The target is a 3'-phosphoesterase domain-containing DNA ligase D protein from Micromonospora.

Target sequence: MPLAFVLHHHRKPRPHFDLRLEEDGVLRSWAVPRGLPDNPSDNRLAIAVADHHLDHLTYEDADKSIADIGTWEEHDRTERRMLFTLHGRAGRRRYALIRTGEGWLLHLTKEQPSDKRR

Starting minibinder: MEMFENMLAEFEEFLEAPPDLSRAQVLRKYVIYRDVFRVAMEMNGASDRDRRRIERRLRRIVLREIRQRPQ

Co-folded model of the target and the binder:
């Protein structure tokens, strides 16, 4: 079964995003206040937060909505870096999460998987 | 230098959530974000001059936020 991801948009305490990746029966979660980057020079802060139950994948309420949802796949992982692809509503994009100490940097990689078959 | 303006704005927003952070909480967020910035600058090949400029701007933001808080 492909592993799921969700990007939640929260209104409170102020607008921000949470990226959640299914792993080991839970949702590994990062707060990403500005959401996912749109280009490789636009690196974003990510803060690891508590794991969530899988029921949260489709959760919404008045202050929380699904901004994107789909599957994800890991390409590489070390203690300090995870390389992965999100397969979202608009297609696929490859990212890196890089540990910088207590925080993380979320980076859109320059090389991207093709959306077209050859 | 311009490529980091979005990250500086992100730091200001990071300090606003949650509201009413203590001075200690502001400083903890500064350390977190400073480390993120340093990695971002290394990845983009920033010069020593640009790195010093950006770190001074981070410190100015932190000082402003601390001055606004009684504790």
């Amino acid at each position: 079964m492909p592993l799921a991801f969700v990007l939640h948009h929260h209104r409170k305490p102020r607008p921000h995003f949470d990226l959640r990746l299914e792993e080991d029966g839970v949702l590994r979660s990062w707060a990403v206040p500005r959401g996912l980057p749109d280009n490789p020079s636009d690196n974003r802060l990510a803060i690891a937060v508590a794991d969530h139950h899988l029921d949260h994948l489709t959760y919404e309420d008045a202050d929380k909505s699904i901004a994107d949802i789909g599957t994800w796949e890991e390409h590489d992982r070390t203690e300090r870096r995870m390389l992965f692809t999100l397969h979202g509503r608009a297609g696929r994009r490859r990212y890196a999460l890089i540990r910088t100490g207590e925080g993380w940097l979320l980076h859109l990689t320059k090389e991207q998987p093709s959306d077209k078959r050859r | 230098m311009e490529m980091f303006e979005n990250m500086l704005a992100e730091f200001e927003e990071f300090l606003e959530a949650p509201p009413d952070l203590s001075r200690a909480q502001v400083l903890r967020k500064y350390v977190i974000y400073r480390d993120v910035f340093r990695v971002a600058m290394e990845m983009n090949g920033a010069s020593d001059r640009d790195r010093r400029r950006i770190e001074r701007r981070l410190r100015r933001i932190v000082l402003r936020e601390i001055r606004q808080r009684p504790q």

All structures and binding outcomes here are computed predictions, and none has been measured.

## Trial 1: Glu16Gln, Val39Gly, Met43Arg

What Glu16Gln, Val39Gly and Met43Arg do, basically, is sharply reduce predicted binding. In the starting binder, Glu16 forms a salt bridge with target Arg14. On the binder's second helix, Val39 rests against target Thr100 and Leu105, and Met43 against Ile98 and His107. The variant cannot be placed reliably, so its contacts are unknown. Glycine removes a side chain and destabilizes helices, while arginine brings charge to a largely nonpolar patch, and either could hurt.

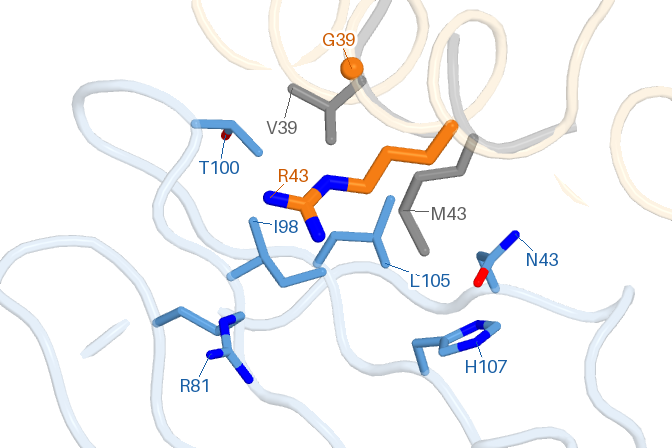
Met43Arg and Val39Gly are overlaid on the earlier pose near target Ile98, Thr100, Leu105 and His107, with old side chains gray, new ones orange and target residues blue. Dashes in these pictures mark polar contacts in a single prediction; the text goes by what most predictions agree on, which may be fewer bonds.

## Trial 2: Glu10Ala, Tyr33Arg

Glu10Ala with Tyr33Arg probably makes a worse binder, going by the prediction. Glu10, on the binder's first helix, lies against target Arg34, Arg44 and Leu45 and hydrogen bonds to the Leu45 backbone. Binder Tyr33 meets the same leucine from the second helix. No dependable pose emerges, but alanine has no side chain group to form that bond, and arginine is a less natural neighbor for leucine than an aromatic ring.

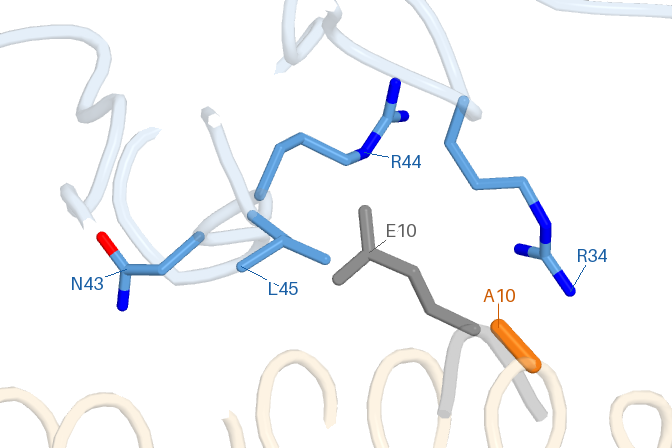
Glu10Ala is superimposed on the earlier pose beside target Arg34, Arg44 and Leu45.

## Trial 3: Ala9Ser, Ala40Lys

With Ala9Ser and Ala40Lys, the binder is a much weaker predicted hit than the starting design. Both alanines only graze the target, Ala9 at Arg34 and Ala40 at Asn43 and Leu105. The variant's placement is uncertain, and such faint contacts explain little. One possibility is that position 40 has too little room for a long, charged lysine.

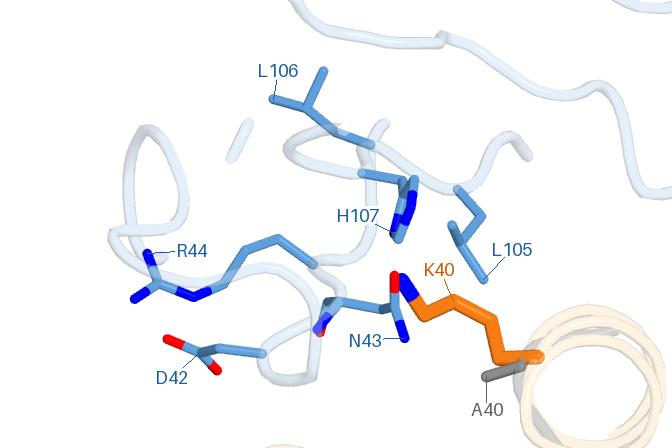
Ala40Lys is laid over the earlier pose near target Asn43 and Leu105.

## Trial 4: Glu10Gln, Glu16Asp

Glu10Gln and Glu16Asp render the binder less potent at binding the target in the prediction. Both look conservative, yet the complex is no longer modelled with confidence. Glutamine keeps the length of binder Glu10 but loses its negative charge beside target Arg34 and Arg44. Aspartate keeps the charge of Glu16 but has less reach toward target Arg14. The effects cannot be separated.

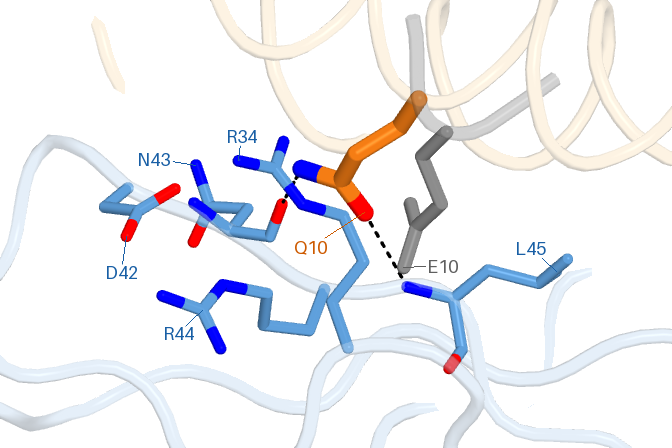
Glu10Gln is shown with target Arg34, Arg44 and Leu45.

## Trial 5: Arg28Asn, Asp35Tyr, Val39Gln

Arg28Asn, Asp35Tyr and Val39Gln in the binder greatly weaken predicted binding. All sit on the second helix, where Arg28 pairs with target Glu102, Asp35 touches Thr100, and Val39 covers Thr100 and Leu105. The new pose is unreliable. Lost charge pairing, a bulky ring at 35 and a polar amide next to the target's leucine are all plausible causes.

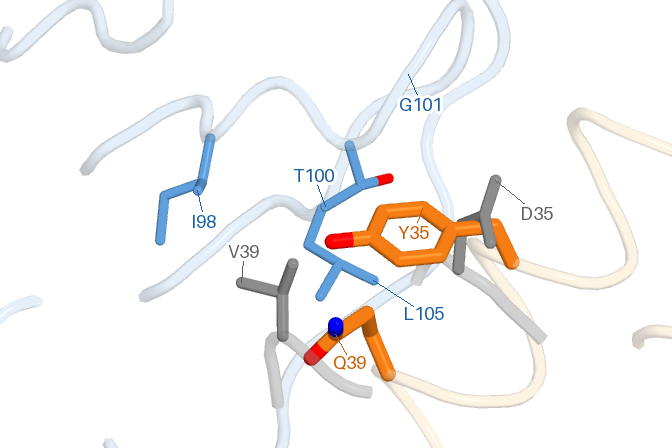
Val39Gln and Asp35Tyr appear near target Ile98, Thr100 and Leu105.

## Trial 6: Glu13Asp, Glu16Leu

As a result of Glu13Asp and Glu16Leu, predicted affinity increases greatly. Binder Glu13 formed a salt bridge with target Arg34, and the shorter Asp13 pairs with both Arg34 and Arg14. Leu16 gives up the ionic contact with Arg14 and lies against that residue instead. The backbone of binder Ala9 also gains a hydrogen bond to Arg34.

Arginine has a charged tip on a hydrocarbon stem, so a reasonable reading is that Asp13 now satisfies the charge of Arg14 while Leu16 covers its nonpolar part. Neither substitution is tested alone, and both carry forward into the best design so far.

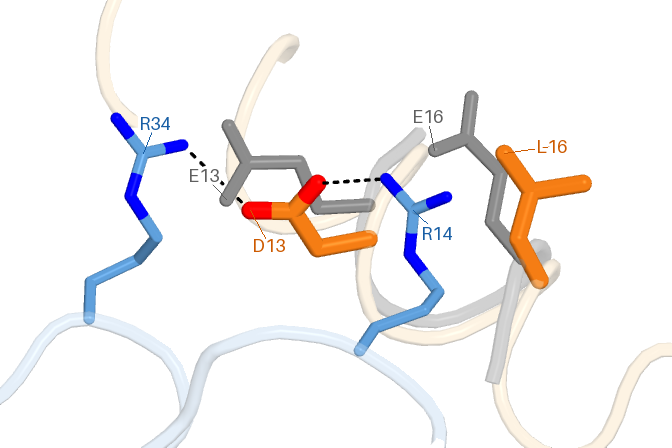
Glu13Asp and Glu16Leu are shown beside target Arg14 and Arg34.

## Trial 7: Glu10Lys, Asp13Glu, Asn44Thr

What Glu10Lys, Asp13Glu and Asn44Thr do is cut predicted binding severely relative to the best design so far. There is no trustworthy pose to inspect. Lys10 would put positive charge beside target Arg34 and Arg44, and restoring Glu13 may undo the pairing with Arg14. Binder Asn44 hydrogen bonds to the backbone of target Ser41, which the shorter threonine may not reach.

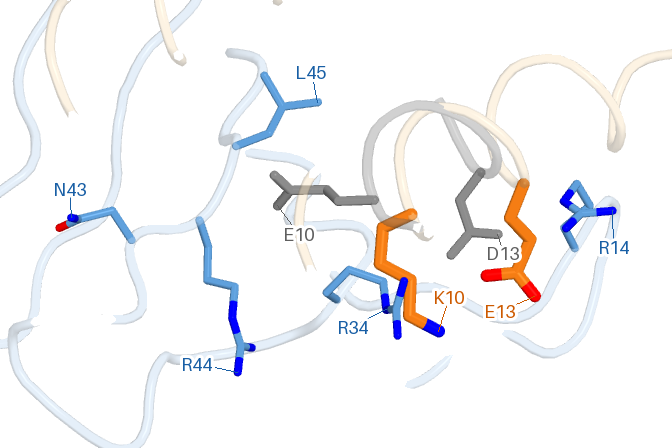
Glu10Lys and Asp13Glu are overlaid on the earlier pose with target Arg14, Arg34, Arg44 and Leu45.

## Trial 8: Glu10Phe, Leu16Val, Arg28Lys

Glu10Phe, Leu16Val and Arg28Lys probably give a far worse binder, according to the prediction. The variant finds no convincing position on the target. Phenylalanine's ring cannot replace the hydrogen bond from binder Glu10 to target Leu45, and valine offers Arg14 less reach than leucine. Binder Arg28 only brushes target Glu102 in the best design so far, so the charge-preserving lysine seems the least likely cause.

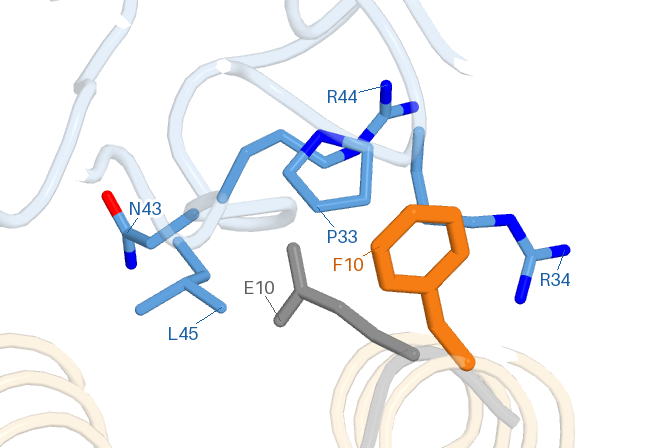
Glu10Phe is superimposed on the earlier pose near target Pro33, Arg34, Arg44 and Leu45.

## Trial 9: Ala9Gly, Ala17Met, Val39Leu

With Ala9Gly, Ala17Met and Val39Leu, the binder is a stronger predicted hit than the best design so far. Ala17, in the loop after the binder's first helix, hardly reached target Pro13 and Arg14, whereas Met17 settles against His16 and Pro33. Leu39 keeps valine's contacts with target Thr100 and Leu105 and extends to Ile98. Gly9 retains the backbone hydrogen bond to Arg34, while binder Asp35 loses its close contact with Thr100.

The longer nonpolar side chains probably help by covering more target surface, although no single substitution can be credited. All three carry forward.

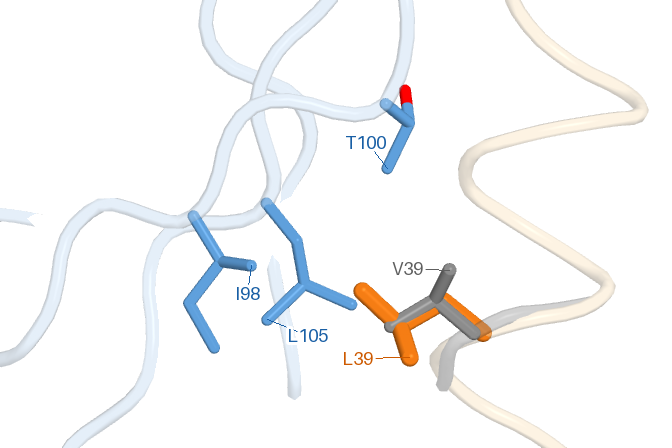
Val39Leu is shown with target Ile98, Thr100 and Leu105.

## Trial 10: Phe14His, Arg60Ala

Phe14His and Arg60Ala render the binder far less potent in the prediction, with no well-defined complex. Binder Phe14 sits against target Leu45 and Ile47, a hydrophobic strand surface that should suit the smaller, polar histidine poorly. Arg60, on the third helix, has no consistent target contact. That makes Phe14His the likelier cause, though an effect of Arg60Ala on the binder's fold remains possible.

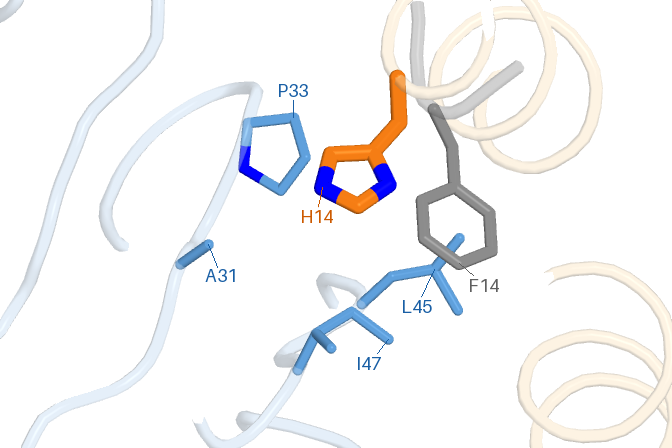
Phe14His appears beside target Pro33, Leu45 and Ile47.

## Trial 11: Met3Glu, Glu10Asp

Met3Glu and Glu10Asp in the binder weaken predicted binding by a large margin. Asp10 touches target Pro33 and Arg34, but lacks glutamate's contacts with Arg44 and Leu45, including the backbone hydrogen bond. Met3 rested on target Ser41, while Glu3 only skims Ser41 and Asp42. Binder Gly9 also loses its bond to Arg34 and Met17 its contact with Pro33, though Asn44 gains a hydrogen bond to target Asn43.

This suggests that charge alone is not enough at position 10. Aspartate seems one carbon too short to reach the target's strand, although Met3Glu may share the blame.

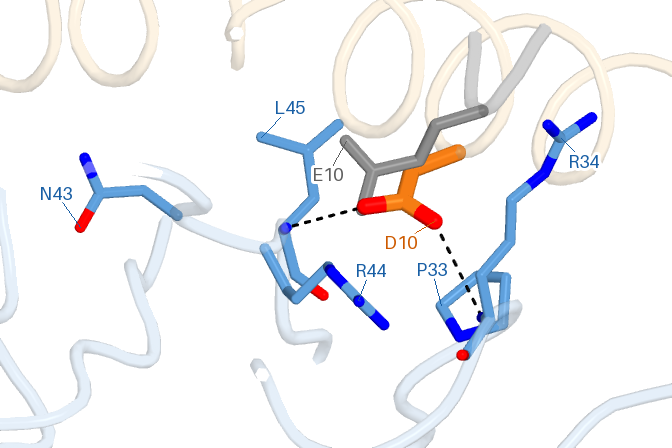
Glu10Asp is shown among target Pro33, Arg34, Arg44 and Leu45.

## Trial 12: Gly9Glu, Glu10Leu, Met17Trp

As a result of Gly9Glu, Glu10Leu and Met17Trp, computed affinity falls steeply. The pose is too uncertain to read. Leucine's side chain cannot hydrogen bond to target Leu45, and a glutamate at binder position 9 evidently does not rescue this combination, despite the nearby Arg34. Tryptophan may also be too bulky where Met17 meets target His16 and Pro33.

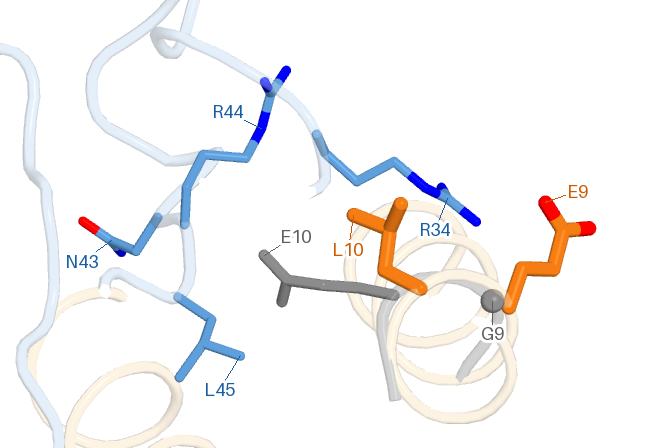
Glu10Leu and Gly9Glu are laid over the earlier pose near target Arg34, Arg44 and Leu45.

## Trial 13: Asn6His, Glu10Ala, Met17Phe

What Asn6His, Glu10Ala and Met17Phe do together is lower predicted binding drastically, leaving the binder's position unresolved. Binder Asn6 has only a glancing contact with target Arg34, so it has little to lose. Alanine again strips away Glu10's side chain interactions, which could explain the drop. That makes it hard to judge whether a rigid phenyl ring can replace Met17 against target His16 and Pro33.

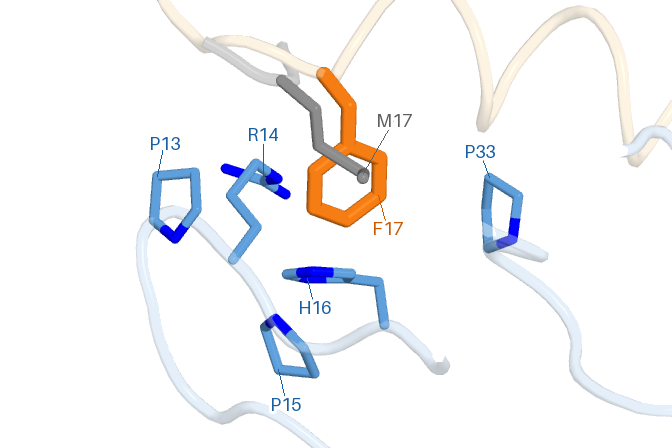
Met17Phe is shown near target Arg14, His16 and Pro33.

## Trial 14: Met17His, Asp35Ile, Val36Arg

Met17His, Asp35Ile and Val36Arg probably make a much worse binder, on the computed evidence. Binder Val36 nestles among target Leu45, Thr100, Gly103 and Leu105, where a long, charged arginine would likely be hard to accommodate. Histidine makes position 17 more polar, while Asp35 has only a marginal contact with Thr100 to give up. Without a credible pose, crowding at 36 remains an inference.

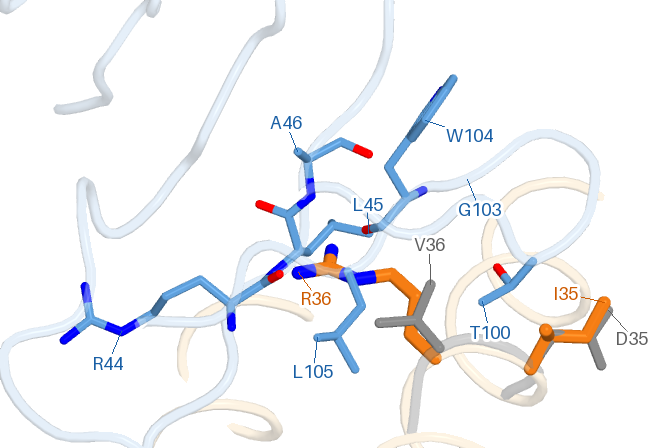
Val36Arg and Asp35Ile are overlaid on the earlier pose with target Leu45, Thr100, Gly103 and Leu105.

## Trial 15: Leu39Arg, Met43Phe

With Leu39Arg and Met43Phe, the binder is a weaker predicted hit than the best design so far. Arg39 keeps leucine's contact with target Ile98 but loses Thr100 and Leu105. Met43 lay across Ile98, Leu105 and His107, whereas Phe43 makes no lasting target contact. Being hydrophobic may not suffice there, and methionine's flexibility could matter.

The binder's first helix is affected too. Gly9 loses its hydrogen bond to target Arg34, Asp13 its salt bridge with Arg14, and Phe14 its contact with Leu45. Binder Asn6 gains hydrogen bonds to Arg34 and Asp42, apparently without compensating.

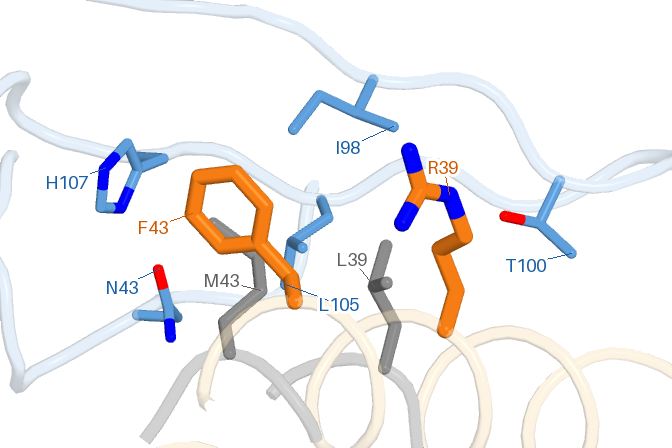
Met43Phe and Leu39Arg appear beside target Ile98, Thr100, Leu105 and His107.

## Trial 16: Glu10Asp, Tyr33Lys

Glu10Asp and Tyr33Lys render the binder much less potent in the prediction. Both original residues contact target Leu45, so these substitutions may loosen that site from both helices. No reliable pose is available, but Asp10 failed to reach the Leu45 backbone in trial 11, and lysine lacks tyrosine's broad ring surface.

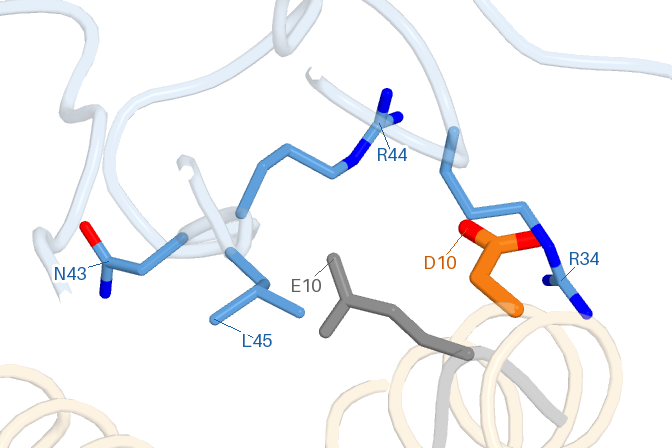
Glu10Asp is superimposed on the earlier pose near target Arg34, Arg44 and Leu45.

## Trial 17: Met17Gln, Arg28Leu, Ile32Thr

Met17Gln, Arg28Leu and Ile32Thr in the binder strongly weaken predicted binding. In the best design so far, Arg28 forms a salt bridge with target Glu102 and Ile32 leans on the same residue. Leucine cannot pair with that charge, and threonine offers less nonpolar surface. Glutamine is about as long as Met17 but more polar against target His16 and Pro33. The pose is ambiguous, and any of these could contribute.

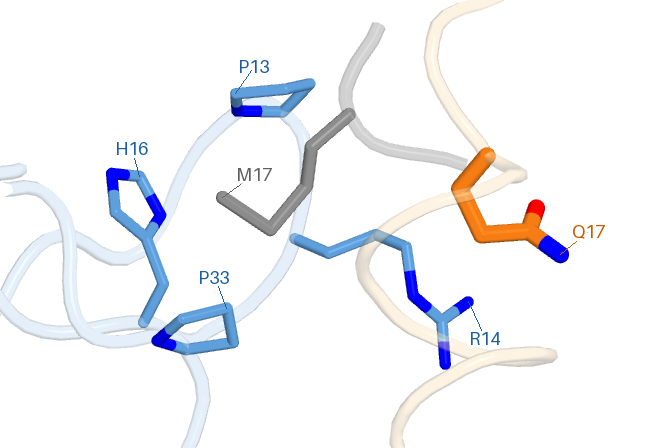
Met17Gln is laid over the earlier pose beside target His16 and Pro33.

## What the predictions favor

The best design overall comes from trial 9 and carries Ala9Gly, Glu13Asp, Glu16Leu, Ala17Met and Val39Leu. It has a confidently modelled interface and is predicted to bind far better than the start.

Final sequence: MEMFENMLGEFEDFLLMPPDLSRAQVLRKYVIYRDVFRLAMEMNGASDRDRRRIERRLRRIVLREIRQRPQ

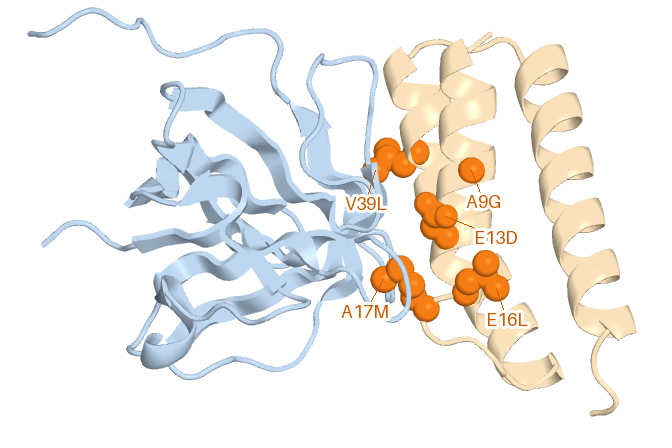
The final complex shows the target in pale blue, the binder in pale orange and the substituted side chains as orange spheres.

Every trial combines substitutions, so preferences at single positions are inferred. Around the target's arginines, the predictions favor binder Glu10, with the charge to suit Arg34 and Arg44 and the length to reach the Leu45 backbone. Every variant replacing it fares worse. They also favor Asp13 between Arg14 and Arg34, with Leu16 against Arg14.

Elsewhere, the favored side chains are mostly nonpolar: binder Phe14 and Tyr33 at target Leu45, Met17 at His16 and Pro33, a compact Val36 between Leu45 and Leu105, and Leu39 and Met43 over Ile98 and Leu105. At the edges, the predictions support keeping binder Arg28 and Ile32 by target Glu102, and Met3 and Asn44 by Ser41.

They argue against shortening or neutralizing binder Glu10, making position 14 polar, and placing positive charge at 33, 36, 39, 40 or 43, facing the target's largely hydrophobic strands.